Q: What is the target, and where does the binder sit?

A: It is SsuB from Peptoniphilus, the ATP-binding protein of an aliphatic sulfonate importer. A 64-residue minibinder lays two helices across a site made of loops, helices and a strand. All structures and outcomes here are computed predictions, unverified by measurement.

Q: The target sequence is: MIVSLKNIYKSFKNKKVFENFSLEIGENEKVAIIGKTGVGKTTLINLILKNIEADKGQVFVTDKISVVFQENRLLEDFTAYENLNIICPMTKEKCEEYLSLMKLDGNADTLVKNLSGGMKRRLALLRALIYPCQLLILDEAVREIDDETRKVILDSIKLFLDKKTLIYISHDYDDIKKLGIERVINLDEKI

The starting binder, our first template, is: GKSERQLLEELLDALMDLLNAFRRSENALKAAGADERDVEMARQGKLATIRMIQDTTPKIFGKN

This is the structural model for those sequences.
Amino acid sequence: MIVSLKNIYKSFKNKKVFENFSLEIGENEKVAIIGKTGVGKTTLINLILKNIEADKGQVFVTDKISVVFQENRLLEDFTAYENLNIICPMTKEKCEEYLSLMKLDGNADTLVKNLSGGMKRRLALLRALIYPCQLLILDEAVREIDDETRKVILDSIKLFLDKKTLIYISHDYDDIKKLGIERVINLDEKI
Amino acid sequence: GKSERQLLEELLDALMDLLNAFRRSENALKAAGADERDVEMARQGKLATIRMIQDTTPKIFGKN
Repeated sequence: MIVSLKNIYKSFKNKKVFENFSLEIGENEKVAIIGKTGVGKTTLINLILKNIEADKGQVFVTDKISVVFQENRLLEDFTAYENLNIICPMTKEKCEEYLSLMKLDGNADTLVKNLSGGMKRRLALLRALIYPCQLLILDEAVREIDDETRKVILDSIKLFLDKKTLIYISHDYDDIKKLGIERVINLDEKI
Repeated sequence: GKSERQLLEELLDALMDLLNAFRRSENALKAAGADERDVEMARQGKLATIRMIQDTTPKIFGKN
């Protein structure tokens, strides 16, 4: 069992987010989580990451998690290579291979602050993909990427999913289908 | 009450800010033509901070 939420209750001031909510995700499962803004997607992720505690219920999660947070937590005064190498040591040659998977080829020596917002997002995604984990959480990982580039990125993501459990948060069913995700959890249909 | 994971994430954020600051300091000292000893101090601060980041990330993301 990679994630186990049992009988979870969670409220903030005057809003009940989860009321007797349960979710179990096993090894190598690929799961998509969808729903409207404010329905509880961020709360669910934070419960899984143990960034917040449930008011009631039990939370069990593997400690081997890699997550794509918002892309802004990069080392802006360091190169793309340095950003990856600090977290997961590699040769420059291996770095170039990884960068090409995200359409970032030629940027190993580019300072992150000189990358576009979309390029920074793809670099942050790559960093999360290369880090060893049992559970990978991708939260809007391909948001605001043009259709042609997004197809390449999704194909690249698939290369990292073997023997990993995936939680993919997105509103785009085409992405879910392209990643081969069969289990979809719609939080709009939960309390 | 902050969880252990939240405290570790805050530590990592602080270490990343510190690392950026050392890189900026190193670059500013080089641009000003400062004594190589001062540049080396900034570089050593950078390396020490990188080690702390590498020691911290497995506690958040799990060990390899």

In the binder's first helix, R24 forms a salt bridge with target D77. What is the expected outcome of R24->E?

A: Probably diminished binding. The candidate cannot be placed reliably, plausibly because two negative charges now face each other.

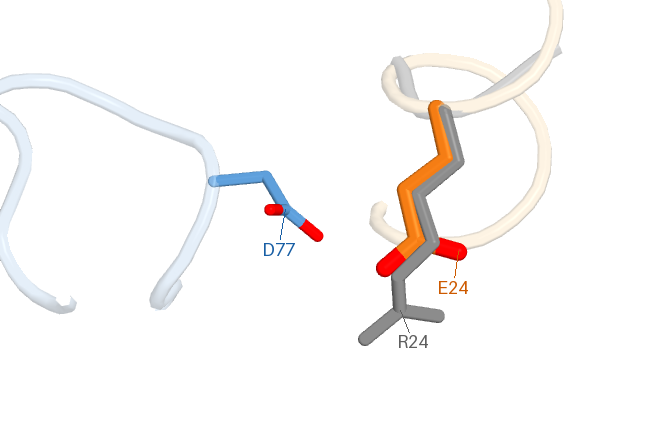
R24->E is overlaid on the template's pose near target D77, with the old side chain gray, the new one orange and the target blue. In every panel, a dashed line is a polar contact in that particular model; the discussion ignores those that don't recur across predictions.

Q: Binder E9 grazes target N51, while I60 has no lasting contact. Does E9->W/I60->M enhance affinity?

A: No, predicted affinity is diminished. No dependable binding arrangement emerges, and neither mutation can be blamed alone.

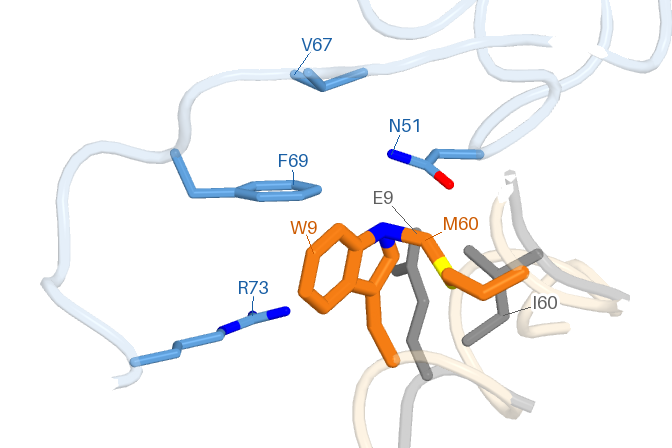
E9->W/I60->M is shown with target N51, V67, F69 and R73.

Q: K63, in the binder's tail, brushes target K64. True or false: K63->R would favor binding.

A: False; modelled binding is about the same. Arginine also just brushes K64, as suits a conservative swap. Binder T57 gains a backbone hydrogen bond to target Y131, but the template stays.

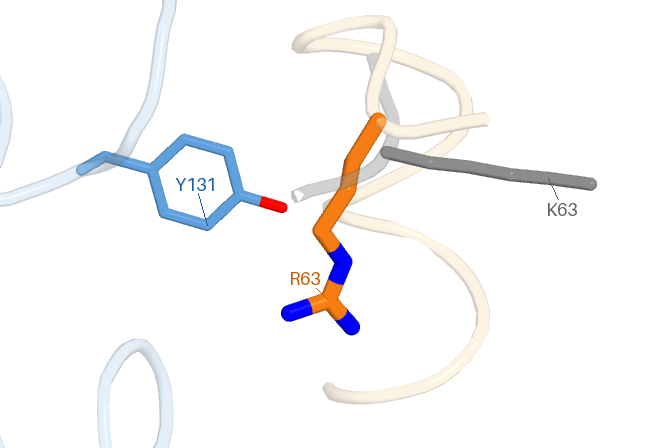
K63->R is shown with target Y131.

Q: In the binder's second helix, K46 rests on target F78, while I60 lacks a steady partner. Claim: K46->L/I60->Y and the template bind about equally. True or false?

A: True in the predictions, so neither mutation is kept. Leucine still meets F78, suggesting that this contact needs no charge. Tyrosine only skims target D63, and binder Q6 loses its hydrogen bond to target N51.

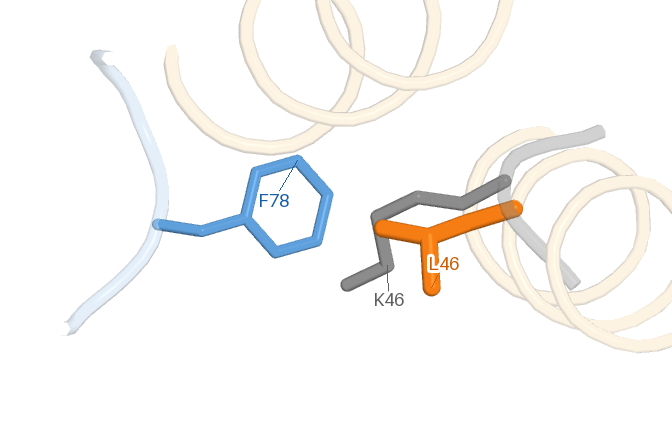
K46->L is shown with target F78.

Q: Binder F61 lies against target Y131 and pairs backbones with target I65, while K63 brushes target K64. Is binding gained or reduced with F61->H/K63->H?

A: A gain is predicted, and this becomes the template. H61 hydrogen-bonds to the I65 backbone and touches target S66 and Y131. H63 nestles against target K64, Y131 and P132, hydrogen-bonding to the P132 backbone. Rings that can both pack and hydrogen-bond may suit this partly polar patch, though the credit cannot be divided.

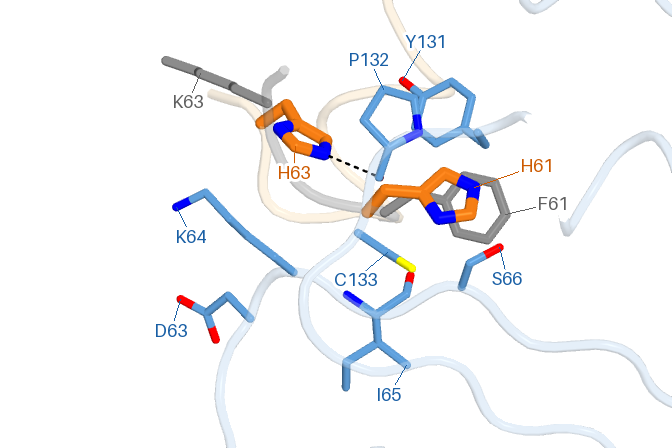
F61->H/K63->H is shown with target K64, I65, S66, Y131 and P132.

Q: Does H61->S/H63->L, replacing both histidines beside target Y131, reduce binding?

A: Yes, it is expected to, and the candidate has no clear placement. Serine probably offers too little surface, and leucine's side chain cannot hydrogen-bond.

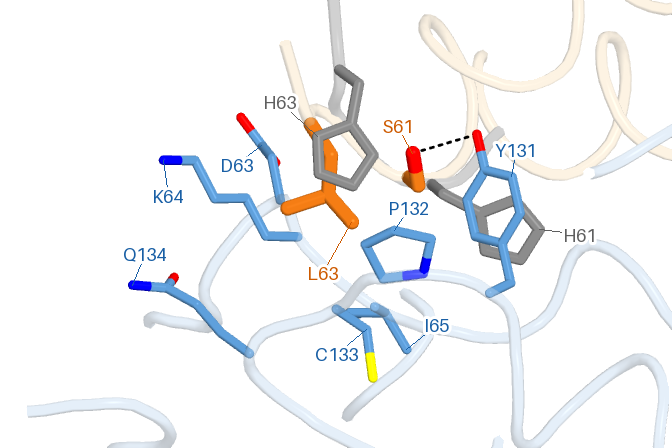
H61->S/H63->L is shown with target K64, I65, Y131 and P132.

Q: What is expected of H61->N alone, given that histidine's contacts with target I65, S66 and Y131?

A: Probably diminished binding. Asparagine touches Y131 and pairs backbones with I65 but misses S66, and binder M16 loses contact with target L74. The histidine ring seems to fill this spot better than a small amide.

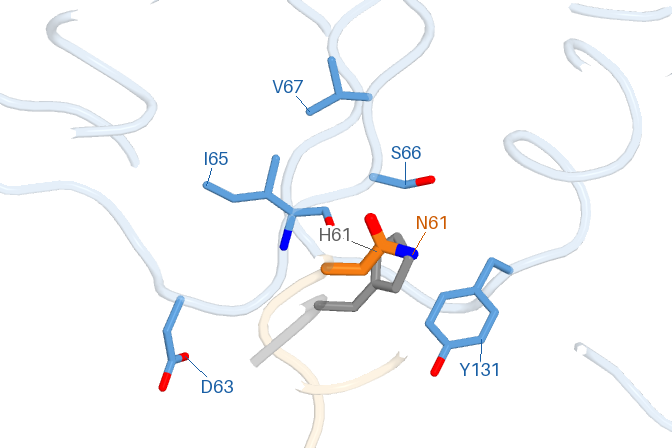
H61->N is shown with target I65, S66 and Y131.

Q: L19, in the binder's first helix, sits against target L75 and F78. Does L19->A enhance affinity over the template?

A: Yes, predicted affinity is greatly enhanced, and the mutation is carried forward. Alanine keeps only the F78 contact, but binder I50 now reaches F78 and binder Q54 settles against target I86. Removing bulk may let the second helix sit closer.

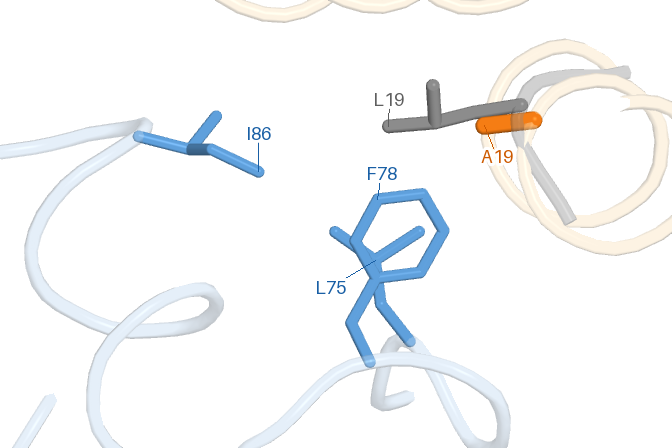
L19->A is shown with target L75, F78 and I86.

Q: Binder D17 forms a salt bridge with target R73, and Q54 hydrogen-bonds to the backbone of target I86. True or false: D17->E/Q54->D would favor binding.

A: False; it is predicted to disfavor binding strongly. E17 holds no steady contact and D54 scarcely reaches I86, although binder H61 gains a backbone pairing with target I65. Aspartate cannot donate glutamine's hydrogen bond, and glutamate may be too long for the bridge, so either could contribute.

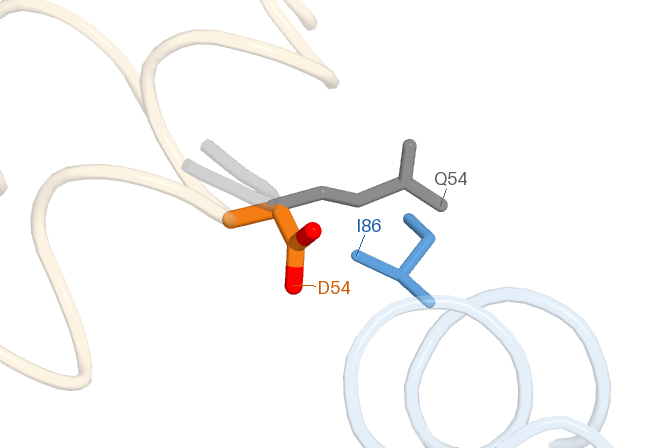
Q54->D is shown with target I86.

Q: Binder N20 touches target L75 and D77 and hydrogen-bonds to the E76 and D77 backbones, while binder H61 meets target S66 and Y131. Claim: N20->D/H61->S binds about as well as the template. True or false?

A: False; it is modelled to bind worse. D20 keeps those bonds and adds a salt bridge to target R73, but sits near the like charge of D77. S61 bonds to target I65 yet loses S66, and binder H63 loses its Y131 contact and P132 hydrogen bond. A loosened tail may be the cost.

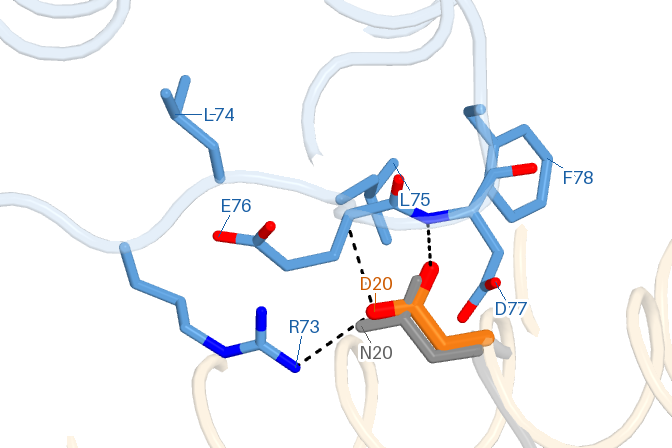
N20->D is shown with target R73, L75, E76 and D77.

Q: Binder R23 lies along target D77 and F78 and forms a salt bridge with E82, while binder I53 grazes target L75 and I86. Is binding gained or reduced with R23->I/I53->A?

A: Sharply reduced in the predictions, with no trustworthy pose. Losing arginine's reach and charge is a plausible cause, but the alanine may matter too.

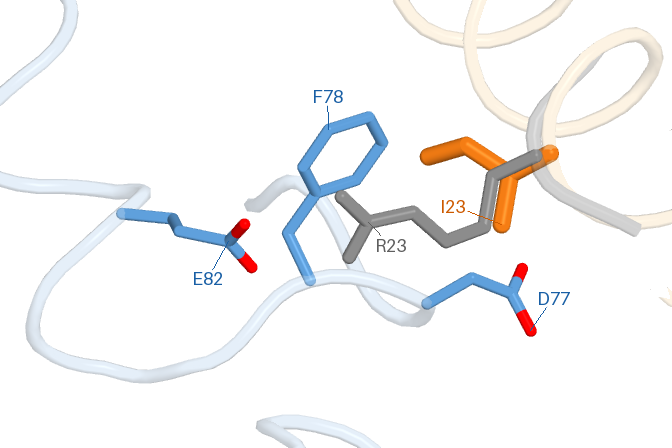
R23->I is overlaid on the template's pose near target D77, F78 and E82.

Q: Binder D17 and Q54 engage target R73 and I86, respectively. Does D17->P/Q54->M reduce binding?

A: Yes, computed binding drops steeply. Methionine still touches I86 but makes no hydrogen bond. Proline gives up the salt bridge and may also distort the first helix.

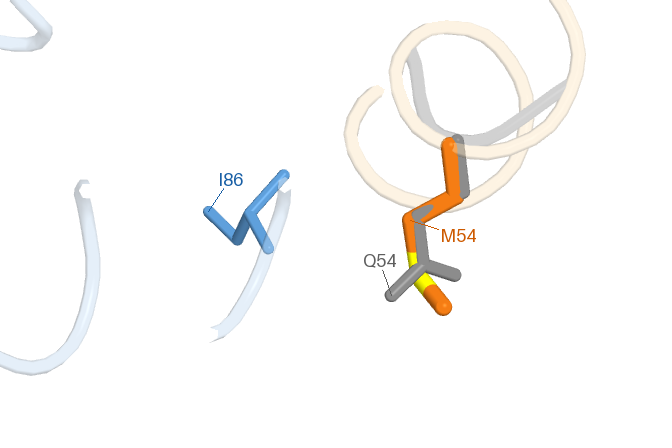
Q54->M is shown with target I86.

Q: Binder G62 pairs backbones with target D63, while H61 meets target S66 and Y131. What is the expected outcome of H61->D/G62->K?

A: Probably much weaker binding. D61 keeps only Y131, K62 finds no stable partner, and binder H63 loses its Y131 contact and P132 hydrogen bond. Binder T57 trades contact with target I87 for a backbone bond to Y131. The tail may depend on the ring, glycine's flexibility, or both.

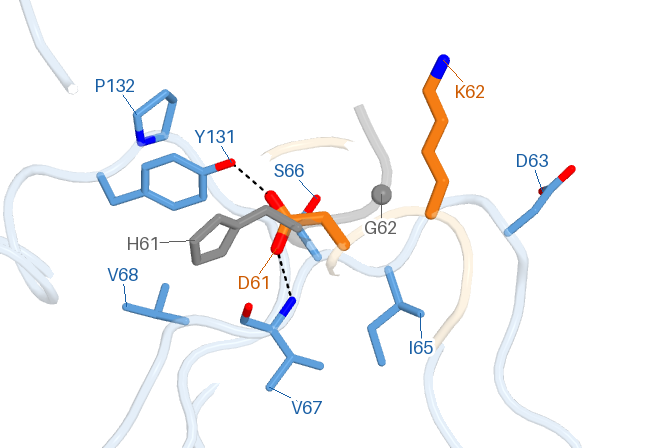
H61->D/G62->K is shown with target D63, S66, Y131 and P132.

Q: Binder Q6 rests on target N51, and N20 grips the target loop from L75 to D77. Does Q6->E/N20->D enhance affinity?

A: No, predicted affinity is comparable, so the template stays. E6 still touches N51, and D20's attraction to target R73 may offset repulsion from D77. This hints that serine was the costlier half of N20->D/H61->S.

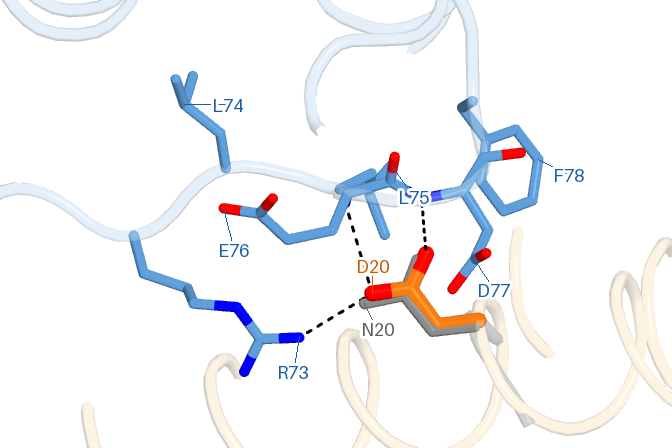
N20->D is shown with target R73, L75, E76 and D77.

Q: Binder R5 leans on target L49, and G62 bonds to the backbone of target D63. True or false: R5->W/G62->N would favor binding.

A: False; a large loss is predicted. W5 touches target L49 and N51, and N62 keeps the backbone bond, but binder Q6 loses N51 and binder H63 again loses its Y131 contact and P132 hydrogen bond. Tryptophan may crowd its neighbor, while replacing glycine may redirect the tail.

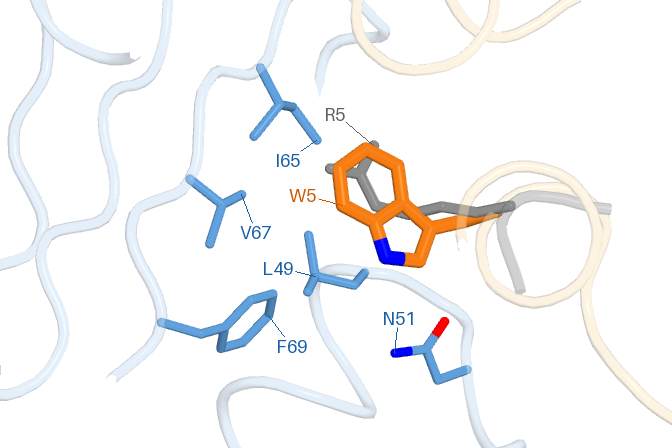
R5->W is shown with target L49 and N51.

Q: I50, in the binder's second helix, spans target F78 and I86. Claim: I50->S and the template bind about equally. True or false?

A: False; the candidate is expected to bind far worse and has no reliable placement. A small polar serine probably leaves this hydrophobic patch uncovered.

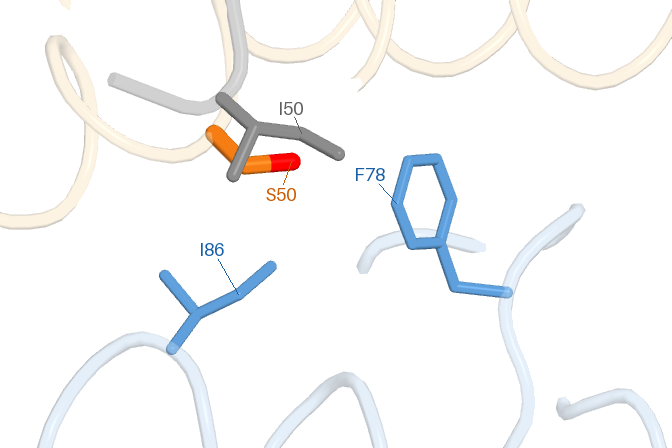
I50->S is shown with target F78 and I86.

Q: P58, in the same helix, lightly touches target Y131. Is binding gained or reduced with P58->A?

A: Gained, by prediction, and the mutation is kept. Alanine touches Y131 just as lightly, so contacts do not explain it. Removing a proline may steady the helix.

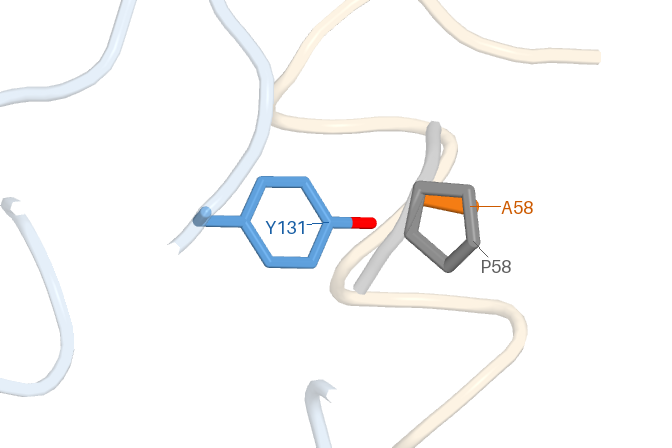
P58->A is shown with target Y131.

Q: Which design is best overall?

A: The one carrying L19->A/P58->A/F61->H/K63->H, which has a confidently modelled interface and is predicted to bind far better than the start.

Its sequence is: GKSERQLLEELLDALMDLANAFRRSENALKAAGADERDVEMARQGKLATIRMIQDTTAKIHGHN

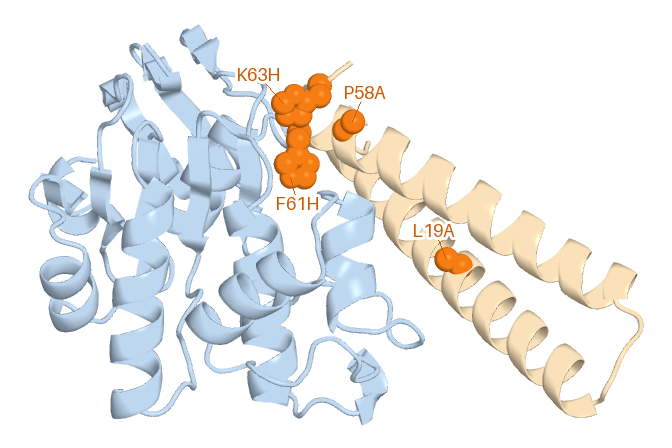
The final complex shows the target in pale blue, the binder in pale orange and the side chains changed from the start as orange spheres.

Q: What does this target want from a binder?

A: The predictions favor hydrophobic I50 over target F78 and I86, a small alanine at binder position 19, and a hydrogen-bond donor such as Q54 for the I86 backbone. On the binder's first helix, they favor D17, R23 and R24 opposite target R73, E82 and D77, with N20 bonding to the target loop's backbone.

Toward the binder's end, they favor alanine at 58 and histidines at 61 and 63 around a glycine, facing target S66, Y131 and P132. They argue against an acid at binder position 24, a small polar residue at 50 or 61, leucine's bulk at 19, and proline within the helices.